# A minibinder against a plasmid maintenance killer protein

The target was the plasmid maintenance system killer protein from Micrococcaceae, or possibly one domain of it, and the starting design was a 94-residue minibinder.

Target sequence: MDVSFSSSKLEKVLTSDRELKKKYQMQWVPKIKMRLKELEIAETLEELRHGPGHWHPLTGNLAPMWAGEISGNFRMLVTPGPGGDAAEVTAVTVEDIDDYH

Starting design: MSEIEEYVEWLAHKKIKKNGSREERLEKLKSLVADVLSFLGEEEKDEAMEAFFKFLERYGHVESVADYLVDMDVITEEEKERFLERYKEYKRRR

Folding the sequences together gives this model.
Amino acid sequence: MDVSFSSSKLEKVLTSDRELKKKYQMQWVPKIKMRLKELEIAETLEELRHGPGHWHPLTGNLAPMWAGEISGNFRMLVTPGPGGDAAEVTAVTVEDIDDYH
Amino acid sequence: MSEIEEYVEWLAHKKIKKNGSREERLEKLKSLVADVLSFLGEEEKDEAMEAFFKFLERYGHVESVADYLVDMDVITEEEKERFLERYKEYKRRR
Repeated sequence: MDVSFSSSKLEKVLTSDRELKKKYQMQWVPKIKMRLKELEIAETLEELRHGPGHWHPLTGNLAPMWAGEISGNFRMLVTPGPGGDAAEVTAVTVEDIDDYH
Repeated sequence: MSEIEEYVEWLAHKKIKKNGSREERLEKLKSLVADVLSFLGEEEKDEAMEAFFKFLERYGHVESVADYLVDMDVITEEEKERFLERYKEYKRRR
């Protein structure tokens, strides 16, 4: 998919090995890179539903974002691009990596 | 199935499309394997290599991909020899 970031600061951190290792625990770094690679490789958002990373749509106040697993309660959060159904969505924006409930 | 094994199989499946020539599919797979192995830690790297070898066996490309990974400095010659030895042992048990 087409992958964008919610800010240039976030993009710099998540796409730089040095910045990523400075901000996150060492065990999380491979997981973050795996989640980003999954977003790149998937052709549509729906493909993530049946793939690795336990990607799932969020409900309530966090809708329509999706979450992919990093560690414990920490998730990578993405906002779907235009397209309606997840099978038609071909772009996402990475919003944050955070603990959510 | 482990998380790494599931990850590798999903990625490899996405890159090996029925469309395109066999050579085009192999080049995409080589690039994917090199990229994934370059960002994994040592424990995950070993597990990912085993999963890729099991997948590649179905297509007869294990040695070619291993050579590519050494040429790209993703693995050492010693690592290649170790992985190919495990692969040969795995084939003998089948």

The binder's first helix supplied most of the interface. Its Tyr7, Trp10 and Leu11 covered a largely helical target surface running from Met34 past Ile41 to the loop at Gly51 and Pro52. On either side, binder Glu3 paired with target Lys31 and Arg35, and binder Lys14 with target Glu47. From the second helix, Phe39 rested on target Lys33, Met34 and Lys37, while Asp35 formed a salt bridge to that same Lys37.

All structures and binding effects were computed with a model rather than measured. Each variant was compared with the baseline, the best design up to that point.

## 1. L11Y

Leu11, on the binder's first helix, lay against target Lys37 and Ile41. With tyrosine in its place, predicted binding was weaker. The ring touched only Ile41, and binder Leu40 parted from target Met34, suggesting that the bulkier side chain disturbed the fit.

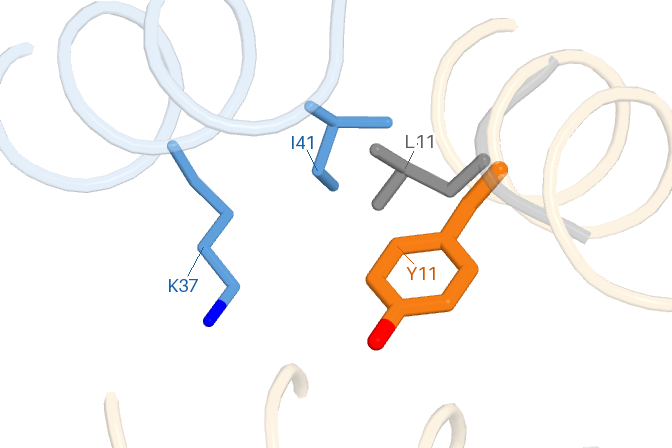
L11Y, with the old side chain in gray, the new one in orange, and target Lys37 and Ile41 in blue. Dashes in these pictures mark polar contacts in a single prediction; some don't hold up in repeat predictions, and the text doesn't count them.

## 2. W10Y

Binder Trp10 spanned target Glu38, Ile41, Ala42, Gly51 and Pro52. Substituting tyrosine lowered predicted affinity, and the variant could not be placed reliably on the target. The smaller ring probably could not cover the surface that the indole had.

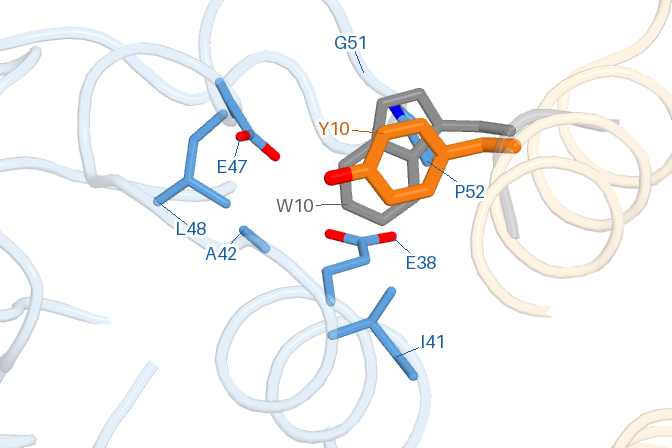
W10Y among target residues including Glu38, Ile41 and Pro52.

## 3. K14N

Lys14, a turn further along the binder helix, leaned on target Ile41 and paired with Glu47. Predicted affinity fell when it became asparagine. The short, neutral amide only grazed Glu47, so the missing salt bridge was a likely cause. Binder Lys15 now met target Ile41, but binder Leu11 and Leu40 both lost contacts.

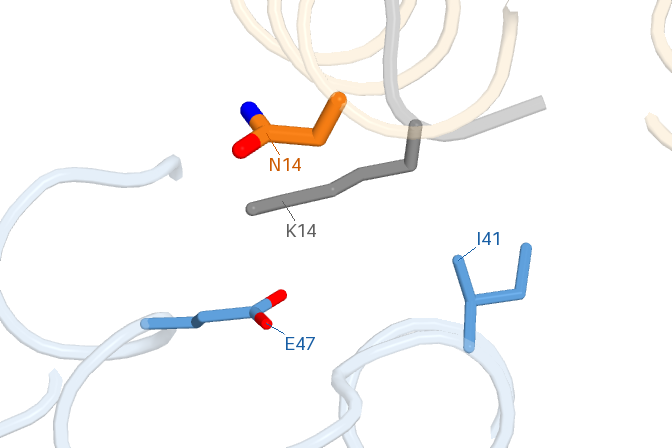
K14N beside target Ile41 and Glu47.

## 4. K14R

The same binder lysine, in contact with target Ile41 and Glu47, was next changed to arginine. Predicted binding was far stronger, and this variant became the baseline.

Arg14 kept both interactions while the interface adjusted around it. Binder Tyr7 gained a hydrogen bond to the backbone of target Met34, and binder Trp10 reached target Glu47 and Leu48, although the binder's Glu3, Ile4 and Glu6 gave up contacts. The broad guanidinium group may have engaged Glu47 in a way that seated the aromatic residues better.

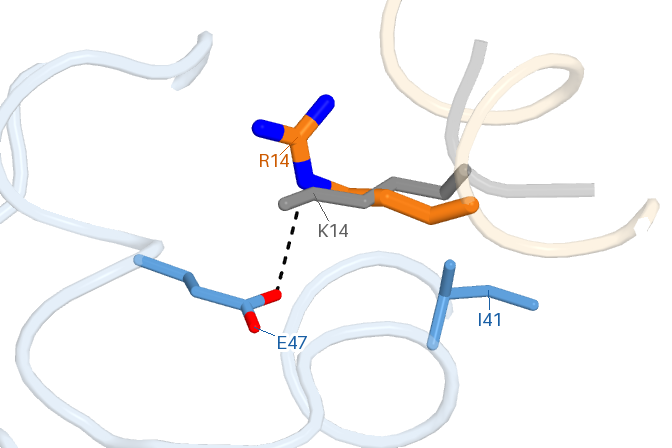
K14R beside target Ile41 and Glu47.

## 5. F39I

Isoleucine replaced Phe39, which rested on target Lys33, Met34 and Lys37 from the binder's second helix. Predicted affinity hardly moved, and phenylalanine stayed. Ile39 met the same residues, implying that an aromatic ring was unnecessary. Binder Leu40 regained target Met34, while binder Tyr7 lost its hydrogen bond.

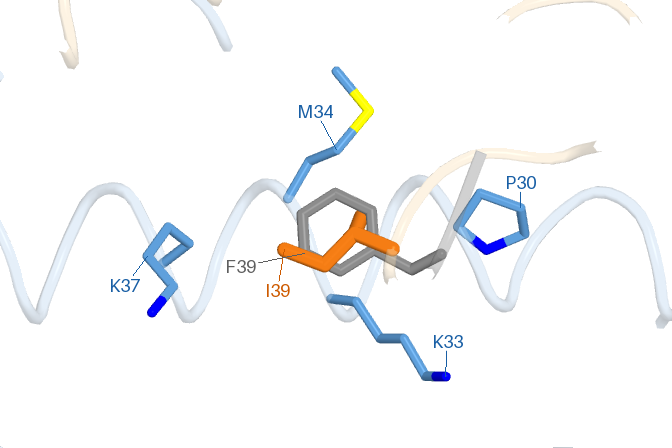
F39I with target Pro30, Lys33, Met34 and Lys37.

## 6. D35E

Binder Asp35, the salt-bridge partner of target Lys37, was lengthened by a methylene group to glutamate. Predicted affinity fell sharply. The bridge survived, but the carboxylate now lay near target Glu40, where like charges probably repelled. The hydrogen bond from binder Tyr7 also disappeared, as did a salt bridge between binder Lys17 and target Glu43.

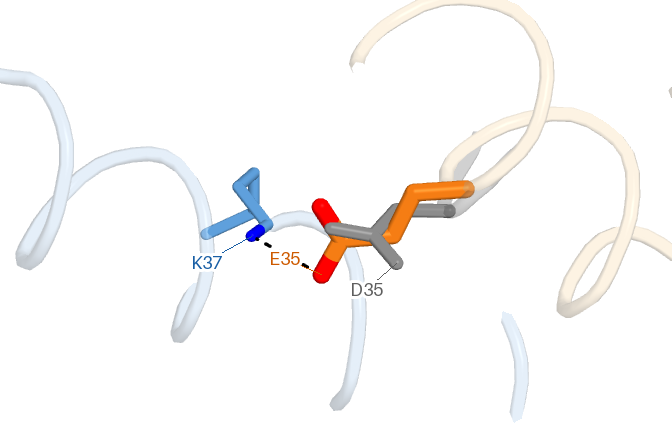
D35E next to target Lys37.

## 7. W10K

Lysine was tried in place of binder Trp10, whose footprint from target Glu38 to Pro52 now included Glu47 and Leu48. The result was far weaker predicted binding, with no dependable bound arrangement. A flexible, charged chain was presumably a poor substitute for a broad, flat ring.

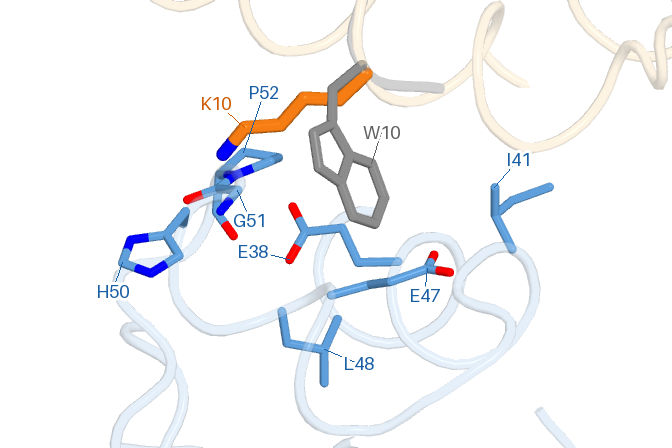
W10K laid onto the earlier design's pose, near target Glu38, Ile41, Leu48 and Pro52.

## 8. K17R

Lys17, in the loop after the binder's first helix, lay against target Glu43 and formed a salt bridge with it. Arginine raised predicted affinity and was carried forward. It held Glu43 and also bridged to target Glu47. The larger side chain may have helped by spanning more of this patch, whether through charge or shape.

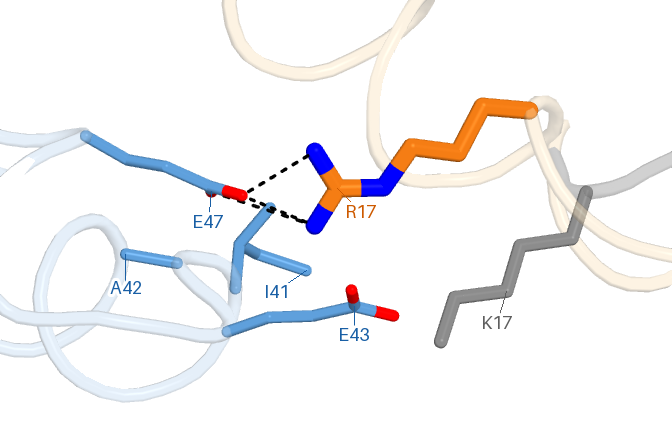
K17R with target Ile41, Ala42, Glu43 and Glu47.

## 9. K18R

The binder's neighboring loop residue, Lys18, had no lasting contact with the target. Changing it to arginine left predicted binding about the same, so the baseline stood. Arg18 did form a salt bridge with target Glu43, but an exposed ion pair may barely repay the cost of displacing water.

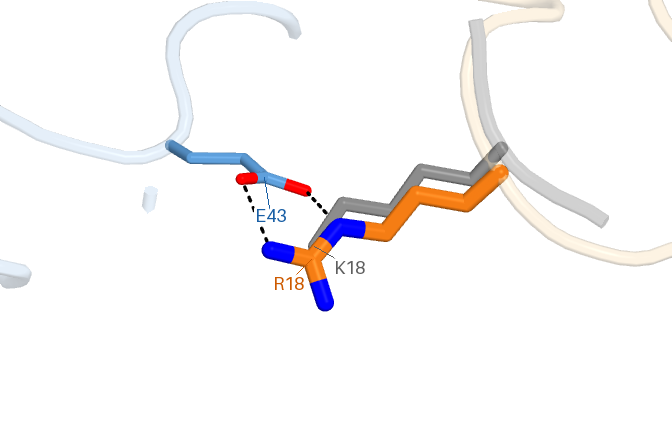
K18R near target Glu43.

## 10. F39I

Binder Phe39, still on target Lys33, Met34 and Lys37, was again replaced by isoleucine, this time with Arg17 present. Predicted affinity was essentially unchanged, and the substitution was not kept. As before, the local packing persisted, binder Leu40 met target Met34, and binder Tyr7 lost its hydrogen bond. Gain and loss may have cancelled.

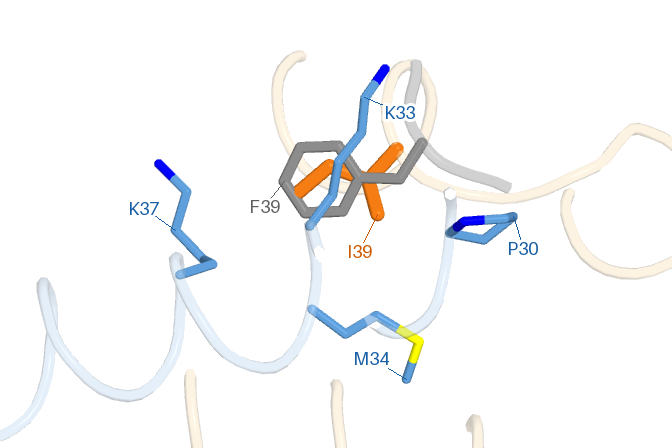
F39I against target Pro30, Lys33, Met34 and Lys37.

## 11. W10I

Isoleucine took the place of binder Trp10, which stretched from target Glu38 and Ile41 across to Leu48 and Pro52. Predicted binding was much weaker, and no trustworthy pose emerged. Together with the tyrosine and lysine variants, this suggested that the site needed the size and shape of an indole, beyond simple hydrophobicity.

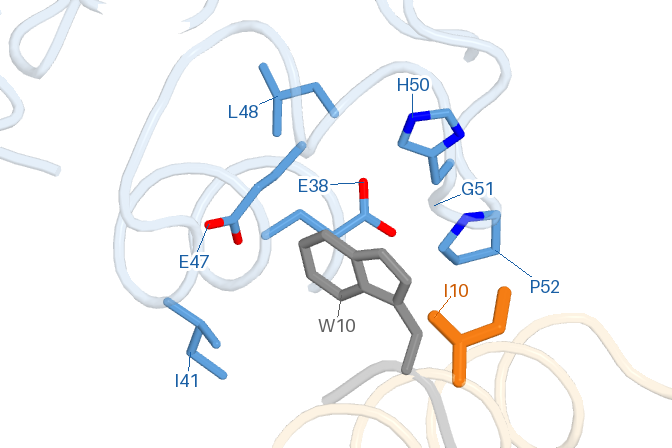
W10I among target residues including Ile41, Leu48 and Pro52.

## 12. R14E

This substitution reversed the charge of binder Arg14, which touched target Ile41 and paired with Glu47. A steep fall in predicted affinity followed. Glu14 found no stable partner, probably because Glu47 repelled it. The binder's Tyr7, Trp10 and Leu11 all lost contacts, and new ones made by its Glu3 did not compensate.

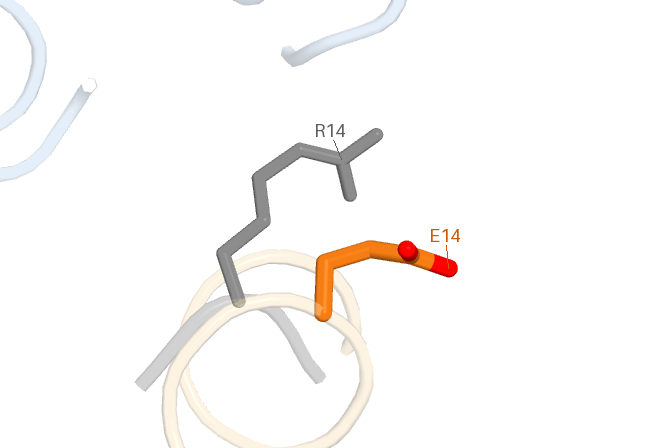
R14E with the old binder laid onto the new pose and no target residue close enough to draw.

## 13. K18H

Binder Lys18, still without a regular partner on the target, was changed to histidine. Predicted affinity rose, and His18 joined the baseline. It lay against target Glu43 and formed a hydrogen bond with it. Since arginine had reached the same residue without benefit, the fit of the compact ring seemed to matter more than positive charge.

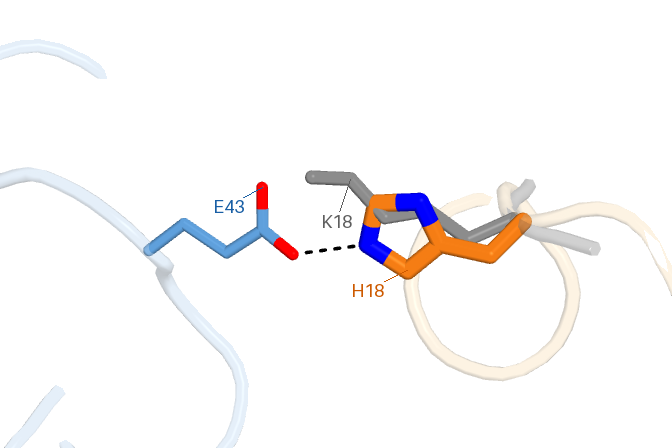
K18H near target Glu43.

## 14. R14A

Binder Arg14, whose contact in this baseline was the salt bridge to target Glu47, was cut back to alanine. Predicted binding weakened. Ala14 merely brushed target Ile41, which gained binder Lys15 as a neighbor and lost binder Trp10. The binder's His18 also lost its hydrogen bond. Removing the ion pair probably loosened the surrounding interface.

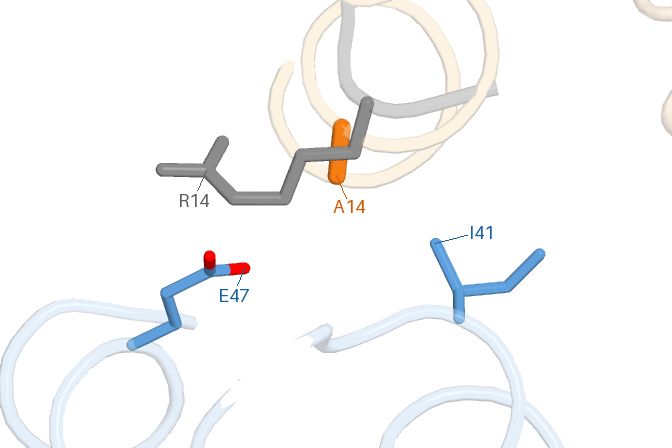
R14A beside target Ile41 and Glu47.

## 15. L11V

Valine shortened binder Leu11 where it met target Lys37 and Ile41. There was little change in predicted affinity, and leucine was retained. Val11 touched only Ile41, and binder Tyr7 and Trp10 lost some contact. Tyrosine here had also lost Lys37, so its penalty more plausibly came from bulk.

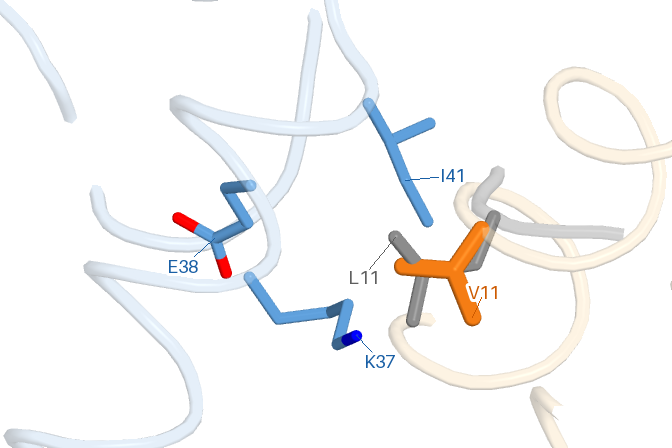
L11V with target Lys37, Glu38 and Ile41.

## 16. R17F

Binder Arg17 bridged to target Glu43 and Glu47 and donated a hydrogen bond to the Ile41 backbone. With phenylalanine there, predicted binding held roughly level, and the baseline kept arginine. Phe17 traded those polar contacts for packing on Ile41, while binder Trp10 left that residue and binder His18 lost its hydrogen bond. Nonpolar burial may have compensated, though the contacts did not fully explain the result.

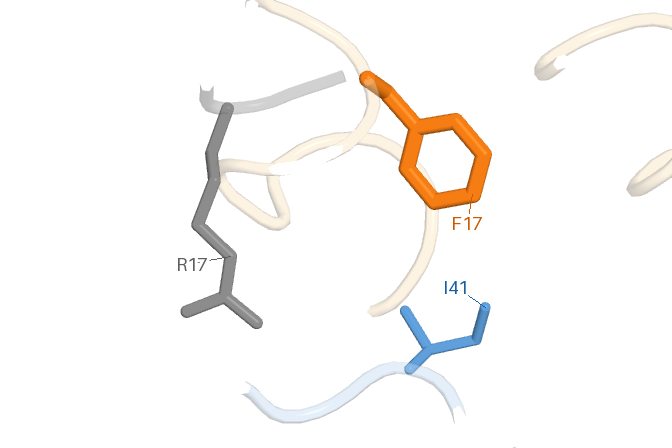
R17F near target Ile41, with the old binder laid onto the new pose.

## 17. R14S

Serine replaced binder Arg14, the partner of target Glu47. Predicted affinity fell a long way. Ser14 scarcely reached target Ile41, binder Lys15 settled against that residue, and binder Trp10 lost target Leu48. The missing salt bridge was again the likely cause, but why serine cost more than alanine was unclear.

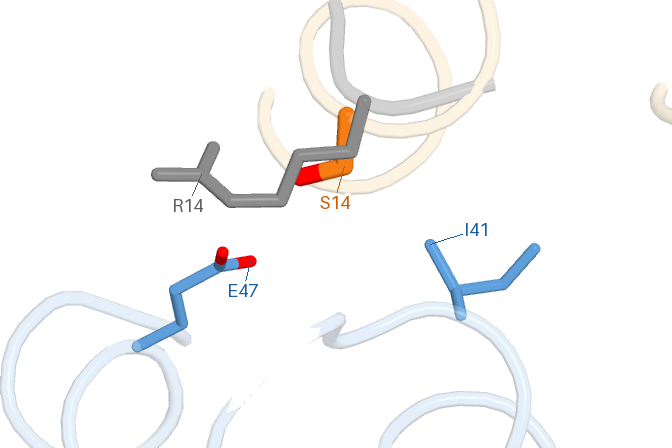
R14S beside target Ile41 and Glu47.

## The final design and what the target favored

The best design was variant 13, which combined K14R, K17R and K18H. Its interface was modelled with confidence, and its predicted binding was far stronger than that of the starting design.

Final design: MSEIEEYVEWLAHRKIRHNGSREERLEKLKSLVADVLSFLGEEEKDEAMEAFFKFLERYGHVESVADYLVDMDVITEEEKERFLERYKEYKRRR

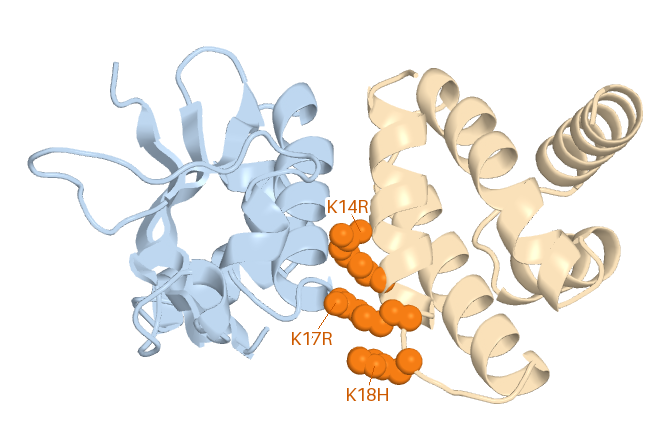
The final complex, with the target in pale blue, the binder in pale orange, and the side chains from K14R, K17R and K18H as orange spheres.

Above all, the predictions favored tryptophan at binder position 10, covering the target between Glu38, Ile41, Leu48 and Pro52, and a long positive side chain at position 14, preferably arginine, paired with target Glu47. In the binder's loop, they favored a large residue at 17, with arginine and phenylalanine about equal, and histidine at 18 against target Glu43. Aspartate was preferred to glutamate at binder position 35, opposite target Lys37.

The binder's supporting hydrophobic positions were more tolerant, accepting leucine or valine at 11 and phenylalanine or isoleucine at 39. Its Tyr7 contacted target Met34, Glu38 and Pro52 but was never varied. The predictions argued against replacing Trp10, placing a short or acidic residue at 14, crowding position 11 with tyrosine, or extending the acid at 35 toward target Glu40.